The target is a putative auto-transporter adhesin head GIN domain-containing protein from Aeromonas.

Target sequence: MFSWLFDLPEQVLNGTSDANSPFVIDCKNDSVCKSLSLDLFSSIFVDAPVIYEHEFSSQHGGSSSIEITGPENAVKNLEISVNGGCLEIKTIAGMKLGAPITIKTIGASIKKVVSMNHSRIMVRDVFCHQFELHCNDHSSVSLSGVTSKFKHYLGDFSSMNIDNLRVVSA

Starting minibinder sequence: NSRTYSTGRNVYYEITAKGSKLKKSSSSSSSSSSSDESSDEDDLKWAEELLKQVKEGKREELDPAEISLLNRMAEFYDLLNQ

Predicted complex (target, then binder):
């Protein structure tokens, strides 16, 4: 399964390095798992080589949660913040990953995703009047749920799976 | 293209219940439906109207999972207002 769809060393390493930087972080450490509480967000900006899943919860009392698993120095290389209702996940430096970084969030229904840098994103339970997707730089996004207008942009060897996204009349 | 992996190149698509429409890379040739129109209030109003239409029997195309999601969204908005 893993080898035919993703070759993690090749797909992950080349997306984040500064052209003049001699440093690519070699992320062979044992994996850690970190959990945080976040402000609510309804949009996601991912510029990092992560496997990310978002789940909607109607009972998640006014805040969101994030769980991050991966090699310790890879996890430390992530910048994670919520600004203006947008969760931003970015890397600081390039990485050579010996194991994947996985991220799971639980919170509000998402209505916008911007993905790049070899990310693999799954967003469940979309429910919004208009959903917007920008998928770039070898990233892949899978969506499920309901909307009445779906706007999307695909670039640079990027893909989407919207088999389970229902577009209904407004 | 909407159900399979695809490699796109500088193409902006808009899909509605009536069909898909190709748009160029946010060139300002149309008063771009980009974006900023989906406020939380707009989504709540849309969900409320959709729920009303379901109760009136006007949305028979929605399956039970989709109706369940609609109800969960209505519940979520109530929790946020508390």
């Amino acid at each position: 399964m893993f080898s035919w769809l993703f070759d993690l060393p090749e797909q992950v390493l080349n997306g984040t390095s500064d052209a003049n930087s001699p440093f690519v972080i070699d992320c062979k450490n044992d994996s850690v798992c970190k959990s945080l509480s976040l402000d609510l967000f309804s949009s996601i900006f991912v510029d990092a080589p992560v496997i990310y899943e978002h789940e909607f919860s109607s009972q998640h009392g006014g805040s969101s949660s994030i769980e991050i698993t991966g090699p310790e120095n890879a996890v430390k290389n992530l910048e994670i913040s919520v600004n203006g209702g947008c969760l931003e996940i970015k890397t600081i430096a390039g990485m050579k990953l010996g194991a994947p970084i996985t991220i799971k969030t639980i919170g509000a229904s998402i209505k916008k995703v911007v993905s790049m840098n070899h990310s693999r994103i799954m967003v469940r339970d979309v429910f919004c009047h208009q959903f917007e997707l920008h998928c770039n730089d070898h990233s892949s996004v899978s969506l499920s749920g309901v909307t009445s207008k779906f706007k999307h942009y695909l670039g640079d060897f990027s893909s989407m799976n919207i088999d389970n996204l229902r577009v209904v009349s407004a | 293209n909407s159900r399979t992996y695809s490699t796109g190149r500088n193409v902006y698509y808009e899909i509605t219940a009536k069909g898909s429409k190709l748009k160029k890379s946010s060139s300002s040739s149309s008063s771009s439906s980009s974006s900023d129109e989906s406020s939380d209030e707009d989504d709540l109003k849309w969900a409320e109207e959709l729920l009303k239409q379901v109760k009136e029997g006007k949305r028979e195309e929605l399956d039970p999972a989709e109706i369940s999601l609609l109800n969960r969204m209505a519940e979520f908005y109530d929790l946020l207002n508390q």

All structures and outcomes here are computed predictions, and real binding may differ.

Round 1 mutates the binder from S to F at position 2, Y to L at 13, I to W at 15 and L to E at 70. The predicted effect on binding is detrimental. Binder Y13 and I15 sit in a strand whose backbone pairs with target H152 and F150, while L70, in the third helix, rests against target F127. The pose shifts, and none of the new residues keeps a steady contact. Lost strand pairing and a charge in place of a hydrophobic contact are both plausible causes.

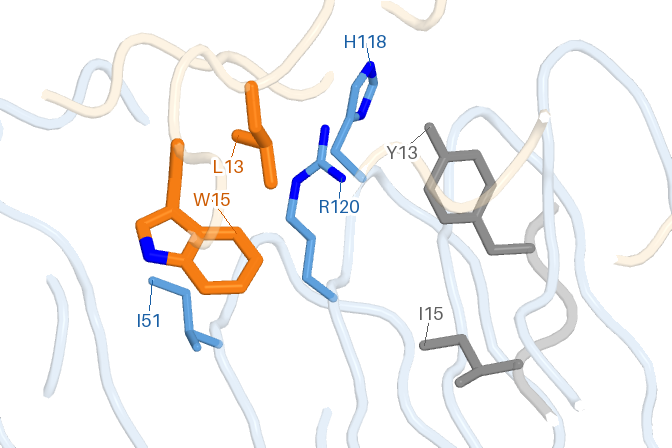
I15W and Y13L near target I51, H118 and R120, with the old binder laid onto the new pose (old side chains gray, new ones orange, target residues blue). Here and below, any dashes link polar atoms that lie close in one sampled model; only those that persist from model to model count as bonds in the text.

Round 2 changes T to R at position 7, A to D at 47, R to A at 59 and E to Q at 61. The binder is predicted to be far looser than the working design, still the starting sequence. Binder loop residue 59 gives up hydrogen bonds to target S169 and A170 for contact with V168, and the new D47 reaches target C128 and H129. Positions 7 and 61 keep their contacts, but the pose moves and binder Y13 no longer pairs with target H152, which may contribute to the drop.

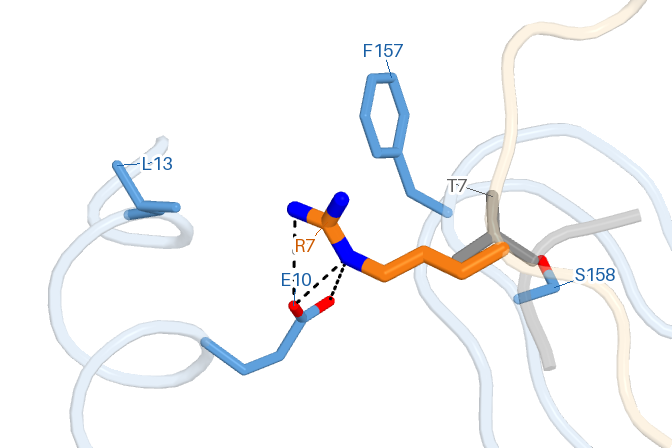
T7R with target E10, L13, F157 and S158.

Round 3 tries R to V at position 9, S to N at 35, R to H at 59 and E to V at 66, and the predicted call is much worse. Binder positions 9 and 35 contribute little before or after. H59 only grazes target S169, and V66 stays against target V146 but loses the salt bridge to R166, which binder D63 takes up. The lost polar contacts may matter, though no mutation is isolated.

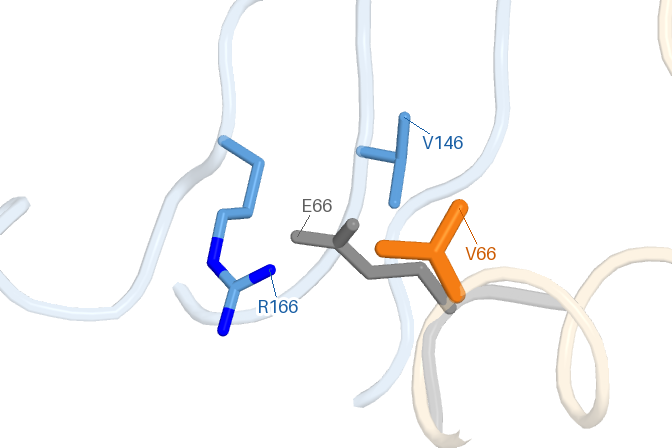
E66V with target V146 and R166.

Round 4 combines S to T at position 39, R to L at 59, M to A at 73 and F to Y at 76. The modelled effect is unfavorable. Neither binder T39 nor L59 holds a steady contact. In the third helix, the small A73 keeps target F127 but cannot reach F56 or S109, and Y76 exchanges target L40 and A108 for H60. Thinner hydrophobic packing could be responsible, as could the missing R59 hydrogen bonds.

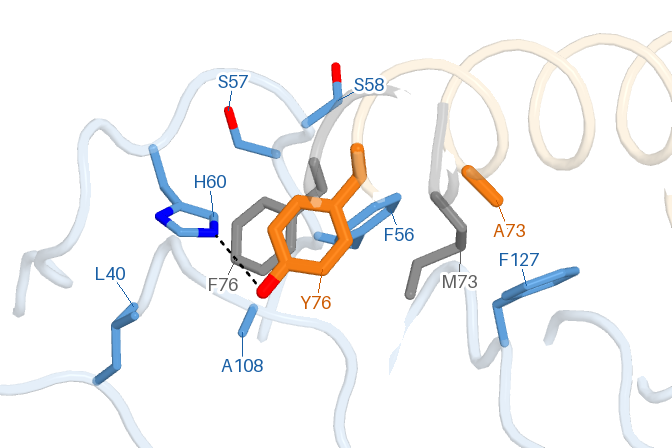
F76Y and M73A with target L40, F56, S58, H60, A108 and F127.

Round 5 changes Y to E at position 5, S to E at 38, E to I at 66 and E to M at 75, giving a binder expected to be looser than the working design. Binder E5 loses a faint contact, and E38 loses the backbone hydrogen bond to target K111. I66 still touches target V146 and R166 but cannot form a salt bridge, and binder E61 also lets go of R166. M75's new packing against target S58 apparently does not compensate.

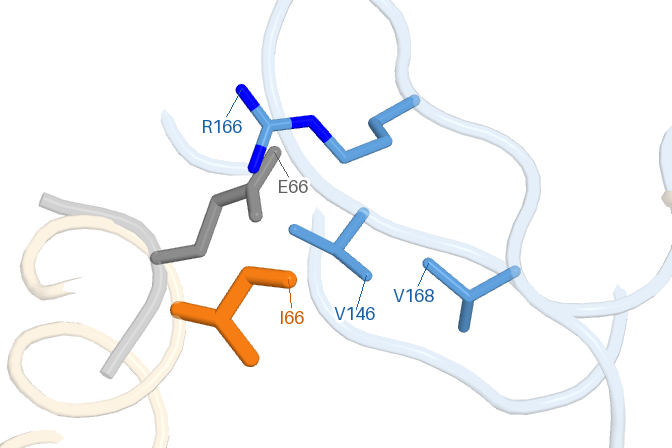
E66I with target V146, R166 and V168.

Round 6 is Y to F at position 13 alone, and the predicted call is no difference. Binder F13 keeps both the backbone pairing and the side-chain contact with target H152, so the tyrosine hydroxyl seems dispensable. The working design keeps Y13.

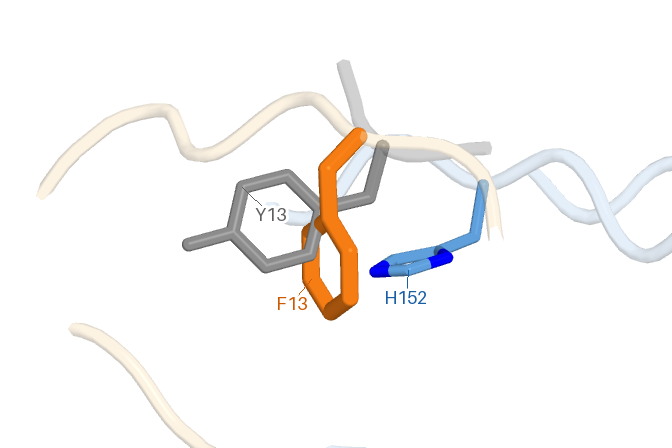
Y13F with target H152.

In round 7, the effect of Y to S at position 12 is computed to be neutral. Binder Y12, in the loop just before the pairing strand, lies against target K151, H152 and Y153, whereas serine makes no lasting contact. Either the tyrosine adds little, or a new hydrogen bond from binder R3 to target I162 offsets its loss. The mutation is not kept.

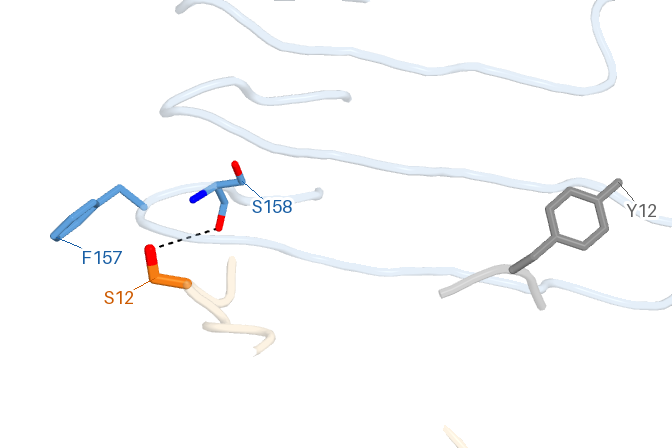
Y12S near target F157 and S158, with the old binder laid onto the new pose.

Round 8 changes L to K at position 50, and the binder is predicted to be looser than the working design. From the second helix, binder L50 covers the ring of target F127. Lysine instead hydrogen-bonds to target S169, and binder R59 loses its own bonds to that residue. The exchange seems to sacrifice a hydrophobic contact for polar bonds much like those already there.

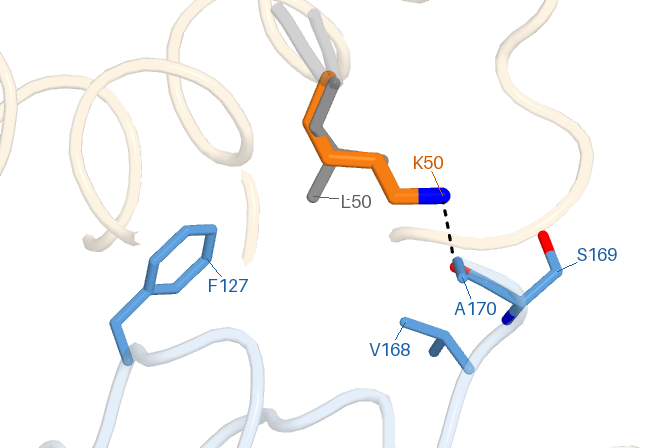
L50K with target F127, V168, S169 and A170.

Round 9 is R to Y at position 72, with a predicted call of much worse. Binder R72, in the third helix, lies against target F56, hydrogen-bonds to its backbone and forms a salt bridge with D125. The tyrosine variant cannot be placed reliably, so its contacts are unknown. A rigid, uncharged ring is probably a poor substitute for a flexible, positive side chain here.

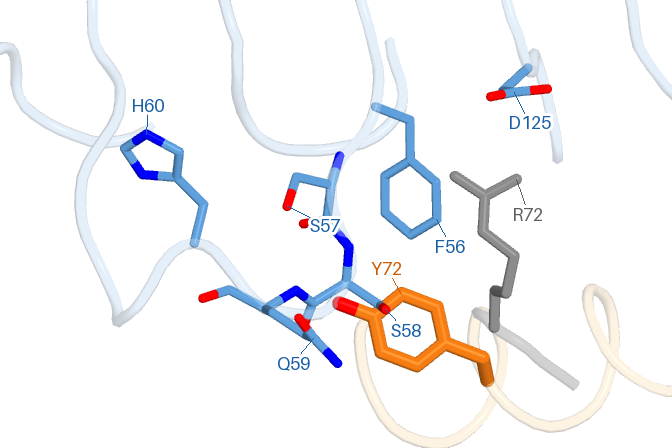
R72Y laid onto the earlier design's pose, with target F56, S57, S58, Q59, H60 and D125.

In round 10, Y to W at position 12 has a favorable predicted effect. The larger ring keeps target K151, H152 and Y153 and extends to E132, L133 and H134 on a neighboring strand. Nearby, binder N10 gains hydrogen bonds to target L154 and D156. Since serine matches tyrosine, the benefit probably comes from this extra reach and the better-seated loop. This variant becomes the working design.

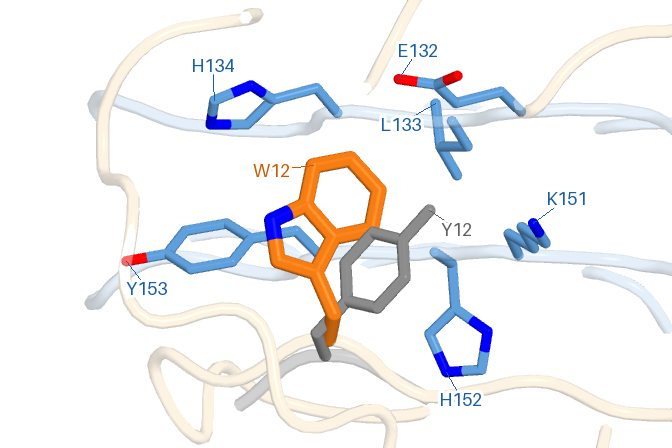
Y12W with target E132, L133, H134, K151, H152 and Y153.

Round 11 changes A to V at position 17, D to N at 43, R to L at 72 and M to A at 73. The binder is expected to be far looser than the working design, and it adopts a different pose. Binder V17 loses target V168 and S169, while A73 loses S109. N43 keeps target C128 and H129 but not the salt bridge to K111, and L72 has no bridge to D125. Removing both charge pairs is a plausible part of the cost.

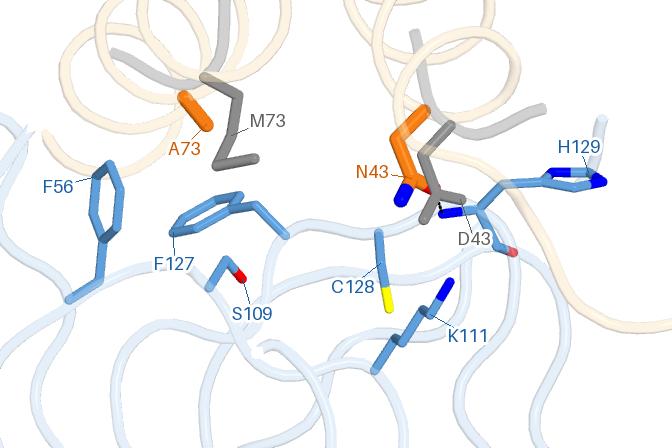
D43N and M73A with target F56, S109, K111, F127, C128 and H129.

Round 12 is R to G at position 72, and the predicted call is worse. Binder G72 only brushes target F56 and S58, with no hydrogen bond or salt bridge, and glycine may also loosen the helix. Tyrosine, leucine and glycine all appear in poorer variants, which suggests that arginine's combination of length and charge suits this site.

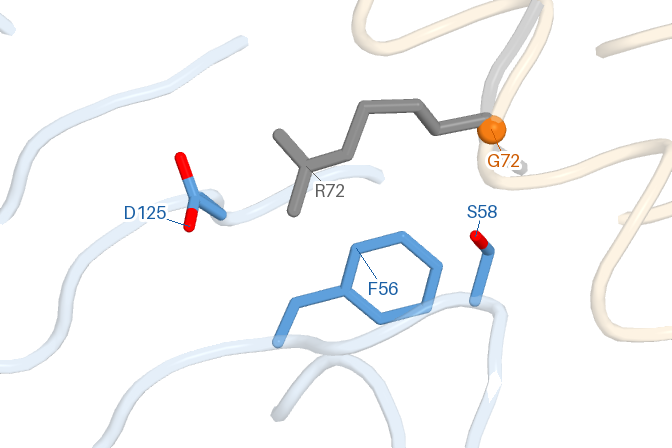
R72G with target F56, S58 and D125.

Round 13 combines T to V at position 7, E to L at 61, L to F at 69 and L to I at 70. The modelled effect is strongly detrimental. Binder positions 7, 61 and 70 keep their contacts, but F69 trades target F56 for V126, and binder R72 loses its hydrogen bond to F56. The bulkier ring may unseat the third helix, although it is not tested alone.

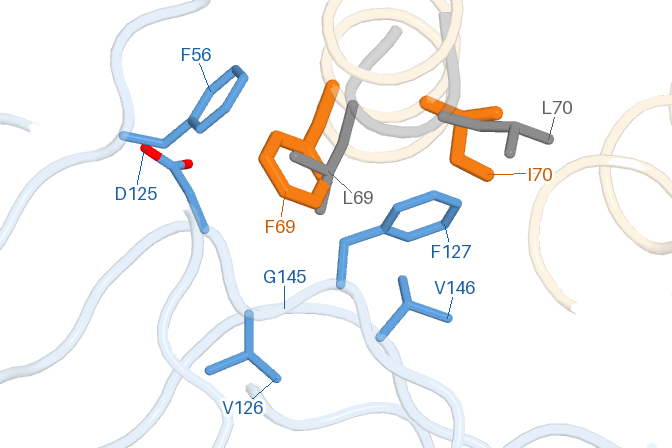
L69F and L70I with target F56, D125, V126, F127, G145 and V146.

Round 14 changes S to H at position 6, D to E at 36, W to F at 46 and A to L at 47. The binder is predicted to be tighter than the working design and replaces it, with all four mutations carried forward. Binder F46 touches the same target residues as tryptophan, including F127, H129 and V168. L47 offers more hydrophobic surface to target F127, and binder L50 now also reaches V168. Position 36 leaves the like-charged target E132 and a salt bridge with K151 for a backbone hydrogen bond to Q130, while H6 loses backbone pairing with target M160. Snugger packing around F127 may help, but the mixed contact changes do not identify a cause.

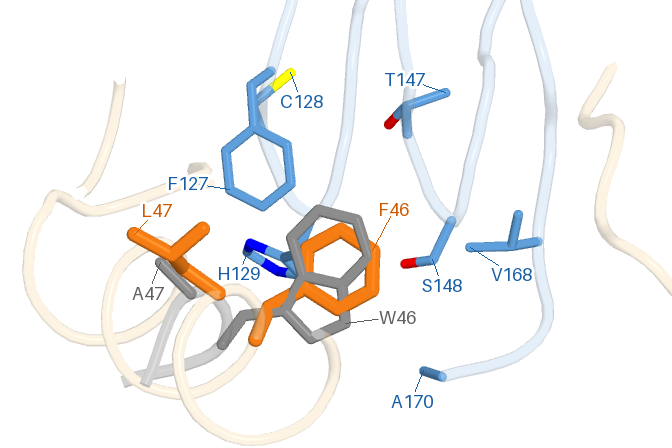
W46F and A47L with target F127, C128, H129, T147, S148, V168 and A170.

Round 15 is L to K at position 69, with a predicted call of much worse. Binder K69 gains a salt bridge to target D125 and still touches F127, but loses F56, as phenylalanine does at this position. Leucine seems to fit between the two target rings in a way that an added charge pair cannot replace.

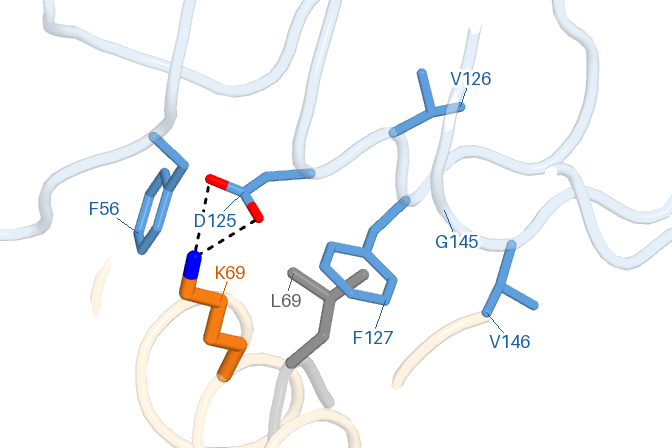
L69K with target F56, D125, V126, F127, G145 and V146.

Round 16 changes V to G at position 11, W to Y at 12, E to D at 36 and E to N at 66. The predicted effect is neutral, and the working design stays. Binder position 11 remains marginal, and Y12 touches only target Y153. D36 regains the bridge to target K151, while N66 loses the one to R166, which binder D63 picks up. These changes may cancel out, so neither W12 nor E66 appears indispensable in every context.

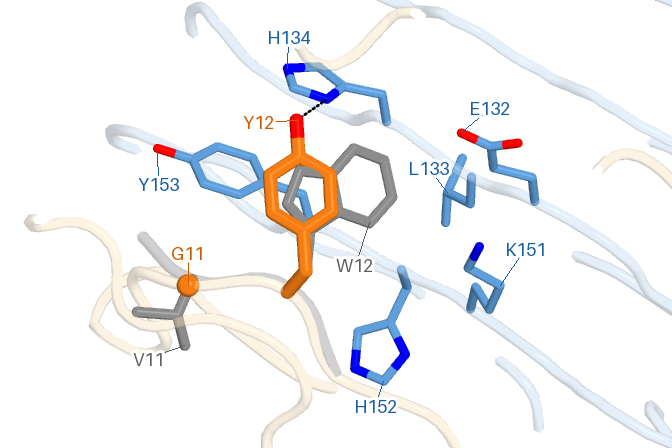
W12Y and V11G with target E132, L133, H134, K151, H152 and Y153.

The best design overall comes from round 14. It carries S to H at position 6, Y to W at 12, D to E at 36, W to F at 46 and A to L at 47. It is predicted to bind far better than the starting design, with a confidently modelled interface.

Final sequence: NSRTYHTGRNVWYEITAKGSKLKKSSSSSSSSSSSEESSDEDDLKFLEELLKQVKEGKREELDPAEISLLNRMAEFYDLLNQ

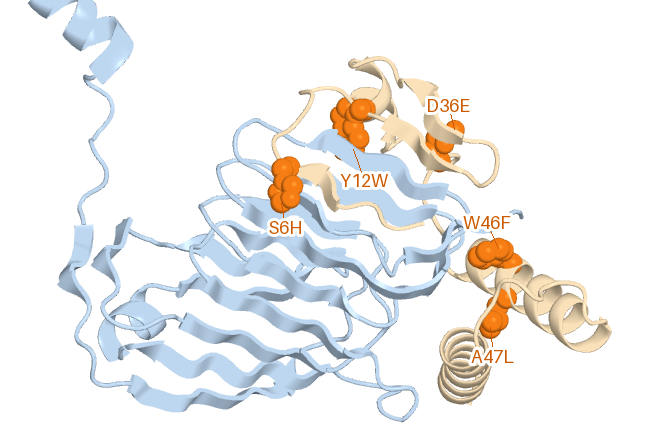
The whole final complex, with the target pale blue, the binder pale orange and the side chains that differ from the start as orange spheres.

The predictions favor a binder that pairs a strand with the target and covers the hydrophobic surface around target F127 and F56. In the strand, binder positions 13 and 15 bond to the backbones of target H152 and F150, with tyrosine or phenylalanine at 13 and isoleucine retained at 15. Tryptophan at 12 is the only mutation predicted to help on its own. On the helices, the favored design has an aromatic residue at 46, leucines at 47, 50, 69 and 70, methionine at 73 and phenylalanine at 76.

Among polar residues, the clearest predicted preference is for binder R72 beside target D125. The support for binder D43 against target K111 and binder R59 against target S169 is less direct, since both change only alongside other mutations. The predictions argue against replacing R72, disturbing the strand pairing, or putting lysine at 50 or 69, even where it brings a new hydrogen bond or salt bridge.